The target is a CHAP domain-containing protein from Aerococcus. CHAP domains are often found in enzymes that cut bacterial cell walls.

Target: MKGDIFALTDYERDLYQKMFKAKGIMGTYNFPVKDYDWQKNIKESYGYYWDQENKEKVASDGTLIKIPAGKTVNSIVLGKVREVDGNRLVIESKDFTVVEYDNLDAISVQVGQTVNIGDAVAKTSGQGLYIRMFDGKKNPIDPKIVMFYEGKINPNNNAVNNATGTAILDTYDSIPGGSFPPPDPNFVAGNNTAVAGQCTWYVINRLTQLGVHVPQPMGNGGEWWIYGQKYGLPVSRTAKAGTAISFPPGVAWSDATYGHVAFVEKVGDNGEIYISEMNVKGPFVISYRTLPADVAAQCYYIDFGL
Starting binder: SPIERVARKNQATTDEEGLMAIFREVEAMIASPDYDIEEKGTLAIIAYRTMTKAGRDGADVAMRLFLNS

This is the structural model for those sequences.
Amino acid sequence: MKGDIFALTDYERDLYQKMFKAKGIMGTYNFPVKDYDWQKNIKESYGYYWDQENKEKVASDGTLIKIPAGKTVNSIVLGKVREVDGNRLVIESKDFTVVEYDNLDAISVQVGQTVNIGDAVAKTSGQGLYIRMFDGKKNPIDPKIVMFYEGKINPNNNAVNNATGTAILDTYDSIPGGSFPPPDPNFVAGNNTAVAGQCTWYVINRLTQLGVHVPQPMGNGGEWWIYGQKYGLPVSRTAKAGTAISFPPGVAWSDATYGHVAFVEKVGDNGEIYISEMNVKGPFVISYRTLPADVAAQCYYIDFGL
Amino acid sequence: SPIERVARKNQATTDEEGLMAIFREVEAMIASPDYDIEEKGTLAIIAYRTMTKAGRDGADVAMRLFLNS
Repeated sequence: MKGDIFALTDYERDLYQKMFKAKGIMGTYNFPVKDYDWQKNIKESYGYYWDQENKEKVASDGTLIKIPAGKTVNSIVLGKVREVDGNRLVIESKDFTVVEYDNLDAISVQVGQTVNIGDAVAKTSGQGLYIRMFDGKKNPIDPKIVMFYEGKINPNNNAVNNATGTAILDTYDSIPGGSFPPPDPNFVAGNNTAVAGQCTWYVINRLTQLGVHVPQPMGNGGEWWIYGQKYGLPVSRTAKAGTAISFPPGVAWSDATYGHVAFVEKVGDNGEIYISEMNVKGPFVISYRTLPADVAAQCYYIDFGL
Repeated sequence: SPIERVARKNQATTDEEGLMAIFREVEAMIASPDYDIEEKGTLAIIAYRTMTKAGRDGADVAMRLFLNS
């Protein structure tokens, strides 16, 4: 806490804990299917997502996760079963947060039953696990936020990377003297063929928001420099604001198979770079890092004409 | 910090008009993607304090504001 004005009374501490429990953050909140990489299998996302089949931005009140049939579905909340209706299950937590699971098979709980976090309640059907969440006033909330953070959120996450020579910034405003308007989390480029919520999808949206054309496909994040050369775009090893930064696989926590791609918001006076990116803190999450010059030198920079 | 600024404004304010202005400011901050979930929790506690001073159900207000963020 940041000094005496943030000191909590016993009542305020209790309220704080109740708020975080009601939002599903203070407990162990795993994705309802164990040992499954749900983050790479989002088919439809709460809020907005890009429908690649129809080439359009689509609004959604829930999140559809592509999963094989026959996987055990566990409750992500401590609560009471409110509804069981064919392939749909509604659980109300003690904090009045409501979780809806749909496209289920073999529901194994009944109305009025109390369930704990981790109790088996159904199987996946193979049609994708559809999850919606609501607060105690029936307003929709994003299930991905609840599932990502598992009670491990730290607002000063910048410290996580100091030991590795990189830092994760908290917000866009932490970038000193940035030259571009902030990323618009609701902007989706009309021609974006990348998988929604991925690093590639973000960078296409970011570049398009800033007024340049991104030819497609650009490949996996680590392949953007290769496709950039194929399209005749300038590709450099020297950092430049307004370029896409392509990370070879494994560089700066990039995926060991696919690499990563981000947007260079600023180059600092000492060669450090400030980047914006997606899918570092999870799918659909815009986040920021500062990379030291020696890490930046391991990457490629593709200039789309900004 | 913007969070510290609104916390100090709330500490110093006792009139309803001023408290409602602080609440509207906190409401806008909680809606912003610029703050992480723990910062939004702190903002919700500031909203609790502000609305309780204003004679409202500050706990209900804070809970609803946080859940909707």

Structures and binding effects alike are computed: they come from a structure prediction model's view of the interface, and nothing here has been measured.

The site lies near the start of the target chain. Loop residues I5, F6 and L8 lead into a helix running from Y11 to K23, which offers greasy side chains (L15, M19, F20) alongside charged ones (E12, K23). The binder is a 69-residue helical miniprotein. On its helix 1, I3, E4 and A7 pack against F6, and E4 and A7 also reach I5. On helix 3, I45 sits among L8, E12, L15, Y16 and M19, while R49 forms a salt bridge with E12. On helix 4, F66 and L67 cover the K23 end.

Each step below tries two replacements together on the best design so far. Guess before reading each answer.

Step 1: E4W and D36R

What happens when E4, on helix 1 against I5 and F6, becomes tryptophan, and D36, a loop residue with no steady target contact, becomes arginine?

Prediction: affinity rises plainly, and both replacements carry forward. W4 packs on I5, R36 still touches nothing steadily, and the binder shifts its pose. These contacts don't explain the gain, and the two replacements can't be separated.

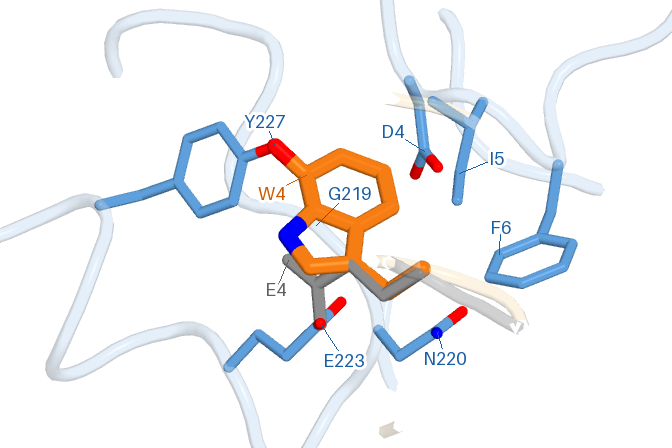
E4W, with the old side chain in gray, the new one in orange and target residues, including I5 and F6, in blue. Dashes in these pictures mark polar contacts in a single prediction; a bond that most other predictions lack is treated as absent in the text.

Step 2: E38W and M63L

E38, on helix 3, bonds to Y16 through its own backbone. M63, on helix 4, packs on K18 and M19. What if they become tryptophan and leucine?

Prediction: there is essentially no change, so the best design so far stays as it is. W38 keeps the backbone bond and gains packing on I141, while L63 keeps M19 but loses K18. The small gain and small loss may offset each other.

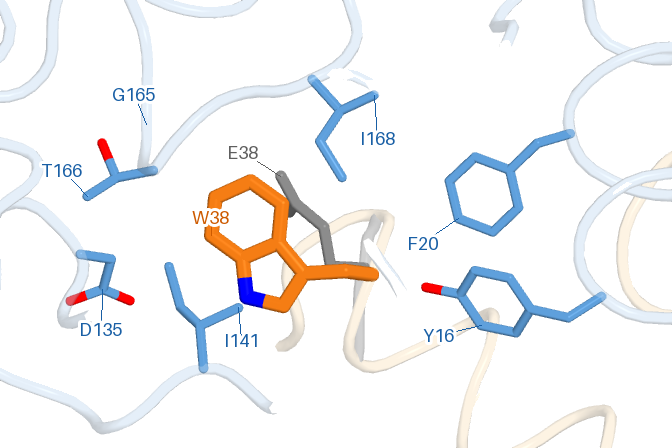
E38W beside target residues Y16, F20 and I141.

Step 3: R36S and G41R

R36 has no steady target contact. G41, on helix 3, lies close to Y16, M19 and F20 with only light contact. What do serine at 36 and arginine at 41 do?

Prediction: affinity falls sharply, and the pair is dropped. The model finds no dependable placement for this variant, so its new contacts can't be read. A likely reason is that arginine is too bulky for the close space at 41.

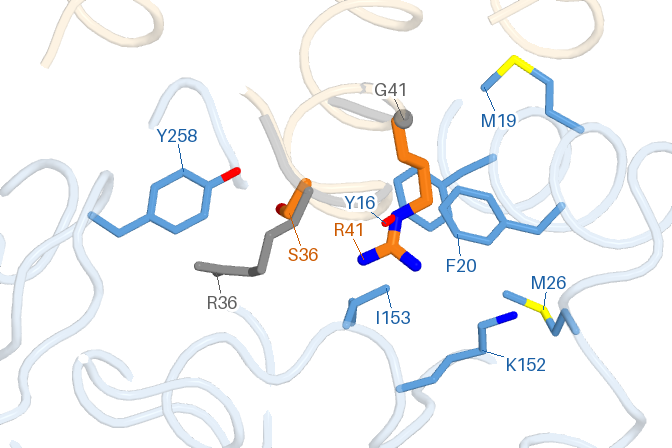
G41R and R36S, with target residues Y16, M19 and F20 among those drawn.

Step 4: G41A and A59I

Now the additions are smaller. G41 becomes alanine, and A59, which packs on L15 from helix 4, becomes isoleucine. Is there room?

Prediction: the variant comes out far behind, and the best design so far is unchanged. Again its placement is unreliable. Both replacements add bulk where the binder already sits close to the target, which may be the trouble, though the step can't say which matters more.

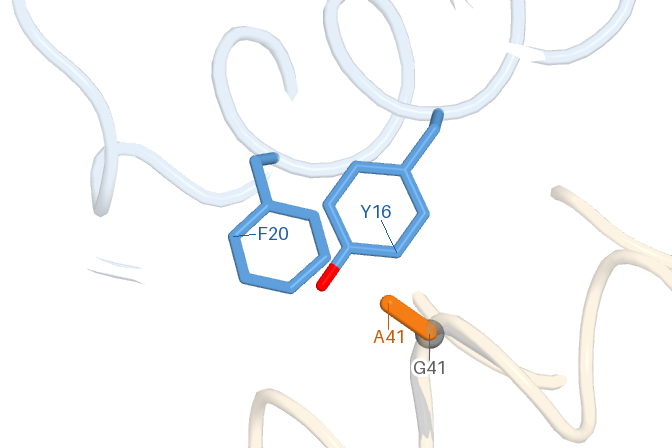
G41A near target residues Y16 and F20.

Step 5: G41K and R49M

What if G41 becomes lysine while R49, the helix 3 partner of E12 in a salt bridge, becomes methionine?

Prediction: a large drop in affinity, so neither is kept. No trustworthy pose emerges. Methionine carries no charge to pair with E12, which probably hurts, but lysine at 41 may share the blame.

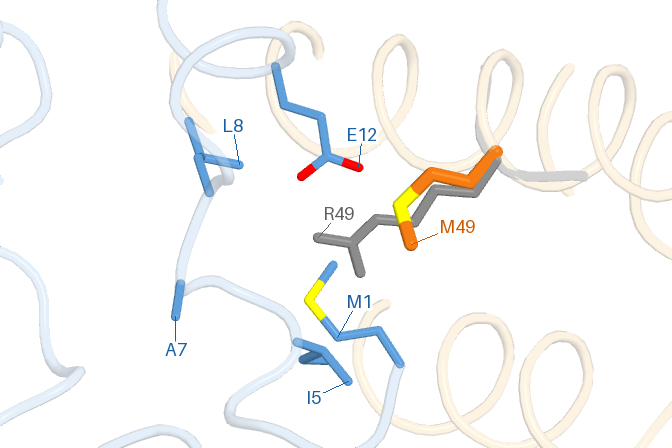
R49M near target residues I5, A7 and E12.

Step 6: R8L and A44M

R8, on helix 1, makes no steady target contact in the best design so far. A44, on helix 3, packs on M19. How do leucine at 8 and methionine at 44 fare?

Prediction: they come out far behind, and the earlier residues stay. The variant's position can't be modelled with confidence. Methionine is much larger than alanine and may crowd M19; the part played by R8L is unclear.

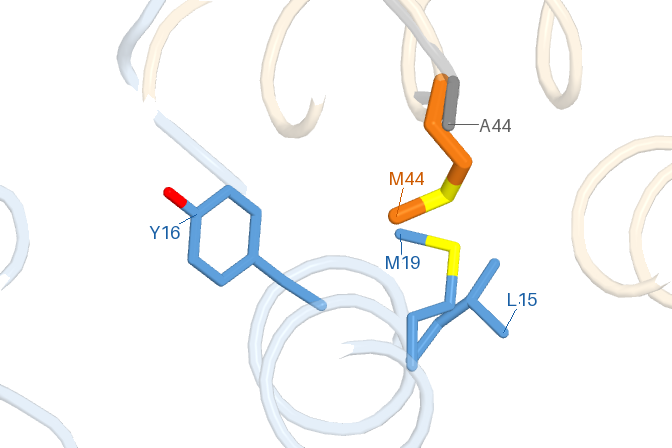
A44M beside target residues L15, Y16 and M19.

Step 7: I3M and E39S

I3 packs on F6 from helix 1. E39, on helix 3, has no steady target contact. Can methionine and serine replace them?

Prediction: affinity falls by a wide margin, and the best design so far stands. The modelled interface is too uncertain to read. The earlier contacts don't explain so large a loss: methionine is still greasy, and E39 was touching nothing steadily.

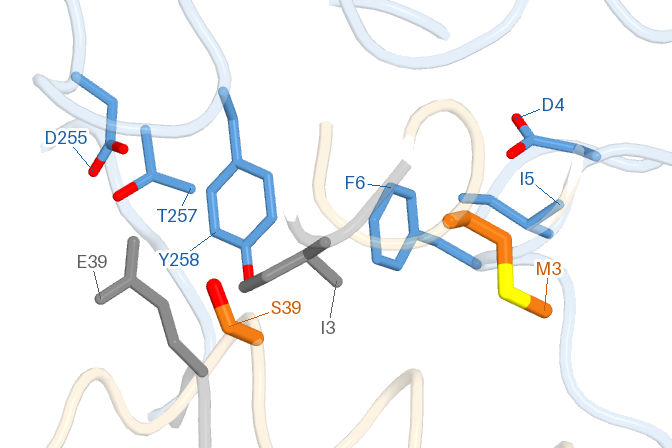
E39S and I3M, with target residues I5, F6 and D255 among those drawn.

Step 8: E38K and L67V

E38 still holds Y16 through its backbone. L67, on helix 4, packs on A22 and K23 and also bonds to K23 through its backbone. What follows from lysine at 38 and valine at 67?

Prediction: this pair trails far behind and is set aside, with no clear pose to inspect. Valine is smaller than leucine and may cover A22 and K23 less well, but the effect of E38K can't be told apart.

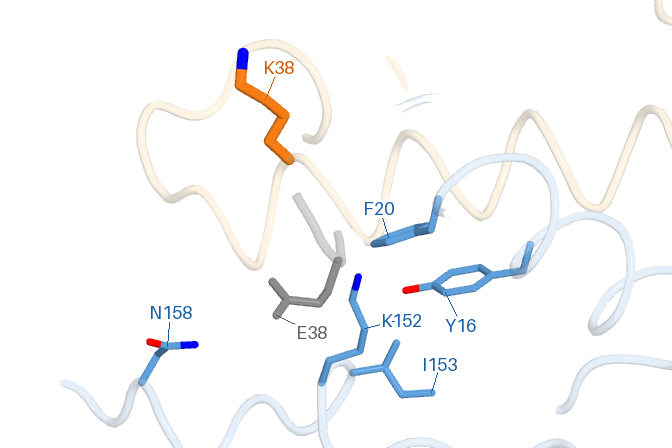
E38K near target residues Y16, F20 and K152.

Step 9: E39I and S69E

E39 has no steady target contact, and S69, at the tail of the chain, only grazes K23. What if they become isoleucine and glutamate?

Prediction: another steep fall, so both are rejected. The model can't place the variant reliably. Nothing in the earlier contacts accounts for the result, especially as glutamate's charge is opposite to that of K23.

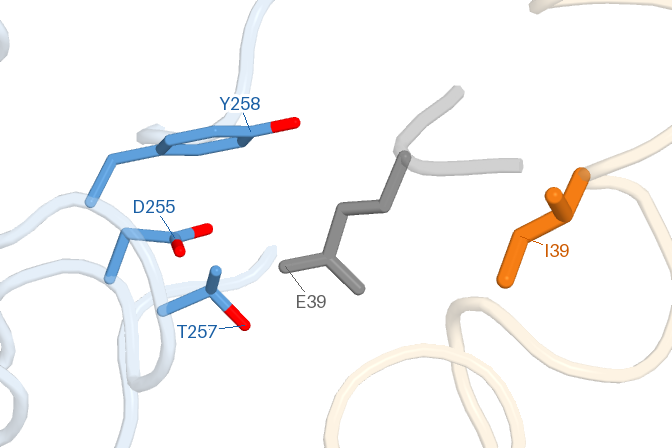
E39I near target residues D255, T257 and Y258.

Step 10: I3V and R49F

I3 packs on F6, and R49 pairs with E12. Do valine and phenylalanine serve as well?

Prediction: no, affinity drops heavily and the best design so far remains. The variant has no settled pose. Phenylalanine, being uncharged, can't form a salt bridge with E12, a likely part of the loss; I3V may add to it.

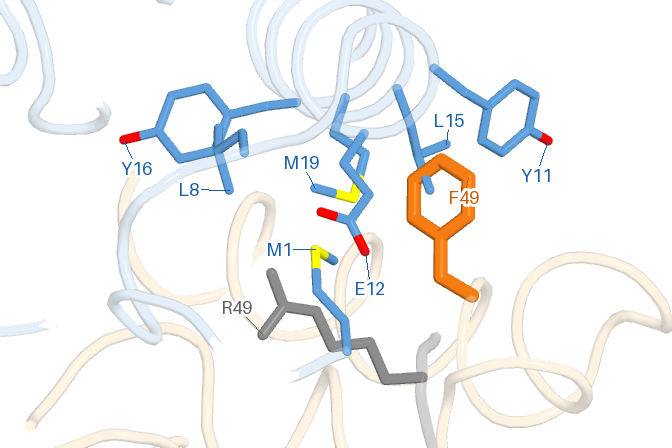
R49F near target residues E12, L15 and Y16.

Step 11: R36T and E38W

Loop residue R36 touches nothing steadily, and E38 holds Y16 through its backbone. What do threonine at 36 and tryptophan at 38 do together?

Prediction: affinity rises greatly, and both carry forward. T36 hydrogen-bonds to D135 and packs on K137. W38 keeps its backbone bond, hydrogen-bonds to T97, and packs among Y16, F20, M133, I141 and V146. The pose shifts, and E39 now packs on K137. Tryptophan's large aromatic surface probably suits this mostly greasy pocket, but E38W brought no clear change in step 2, so its setting matters and it can't take sole credit.

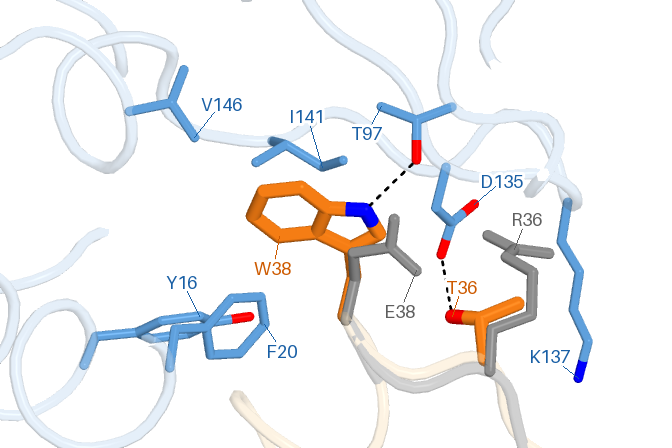
E38W and R36T among target residues T97, D135, K137 and I141.

Step 12: R49K and F66I

R49 now packs on F6, pairs with E12 and bonds to the backbone of A7. F66, on helix 4, packs on M19, F20, K23 and I25. What if they become lysine and isoleucine?

Prediction: the variant comes out plainly ahead, and both replacements are kept. K49 holds F6 and E12 and adds a salt bridge with D184. I66 keeps M19 and K23 but gives up F20 and I25. The shifted pose also brings W4 onto N186 and K53 onto P181. Keeping a positive charge between two acidic residues likely helps, though F66I isn't tested separately.

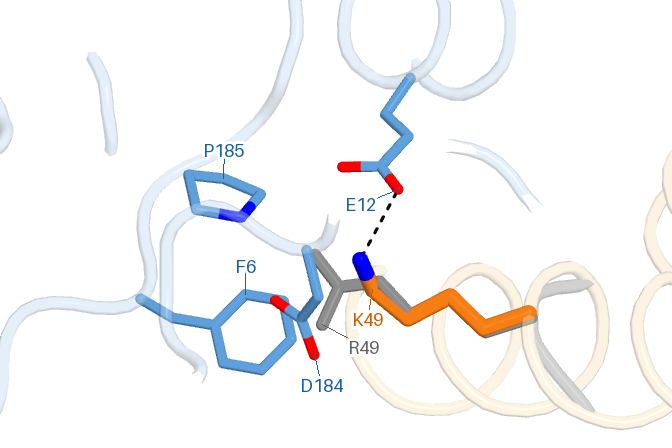
R49K beside target residues F6, E12 and D184.

Step 13: I46V and A59L

I46 packs on F6 from helix 3, and A59 packs on L15 from helix 4. Does trimming one and enlarging the other help?

Prediction: affinity falls plainly, so neither is kept. V46 still meets F6, and L59 still meets L15; the one listed loss is W38's packing on I145. That is thin evidence, and the contacts don't fully explain the fall.

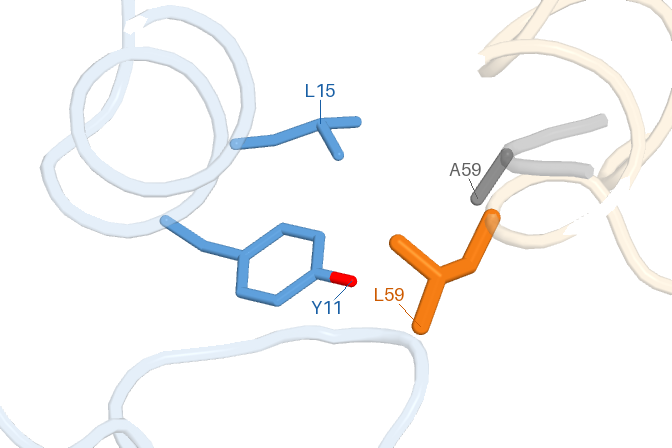
A59L beside target residues Y11 and L15.

Step 14: E39L and K49Y

E39 now forms a salt bridge with K137 and a hydrogen bond to N139, though D135, of like charge, is close. K49 pairs with E12 and D184. What if they become leucine and tyrosine?

Prediction: the variant lands far behind, and the best design so far is retained. Its pose is unreliable. Both replacements remove charges that were paired with the target, a probable cause, but their shares can't be separated.

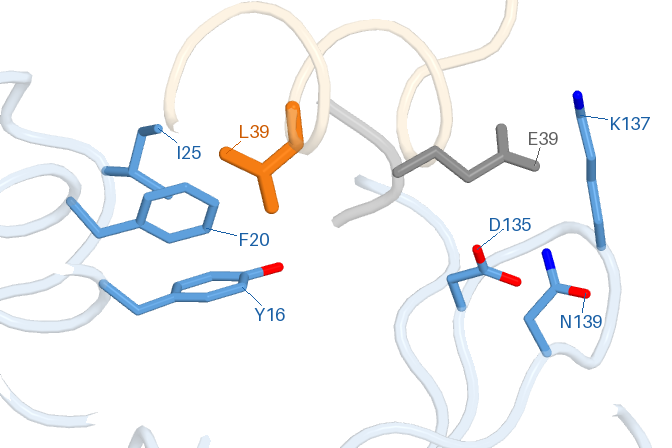
E39L near target residues D135, K137 and N139.

What this target wants

The overall best is the design from step 12, predicted to bind far better than the start. It carries E4W, D36T, E38W, R49K and F66I.

Final binder: SPIWRVARKNQATTDEEGLMAIFREVEAMIASPDYTIWEKGTLAIIAYKTMTKAGRDGADVAMRLILNS

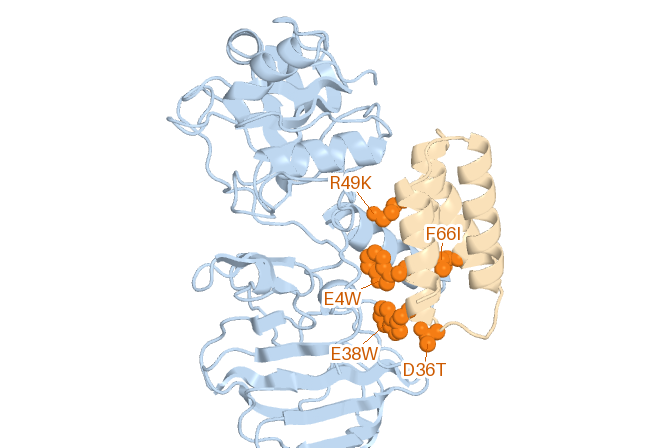
The whole final complex, with the target in pale blue, the binder in pale orange and the side chains that differ from the start as orange spheres.

The predictions favor a greasy core with charges placed around it. I45 fills the space among L8, L15, Y16 and M19, with I37, M63, I66 and L67 extending cover toward the K23 end. Position 38 appears to suit a large aromatic, but only the pairing with T36 brings a large gain. T36 itself offers a small polar side chain to D135.

Position 49 seems to need a positive charge facing E12 and D184: every uncharged replacement tried there falls far behind, always with a partner. Glutamate at 39 is best left alone, since serine, isoleucine and leucine all fare badly in pairs, and in the final pose it meets K137.

Avoid adding bulk at G41, where arginine, alanine and lysine all sit in failing pairs, and be wary of it at A44 and A59. Changes at I3 also do poorly, again never tested alone. Single replacements at these positions would show which of these lessons hold.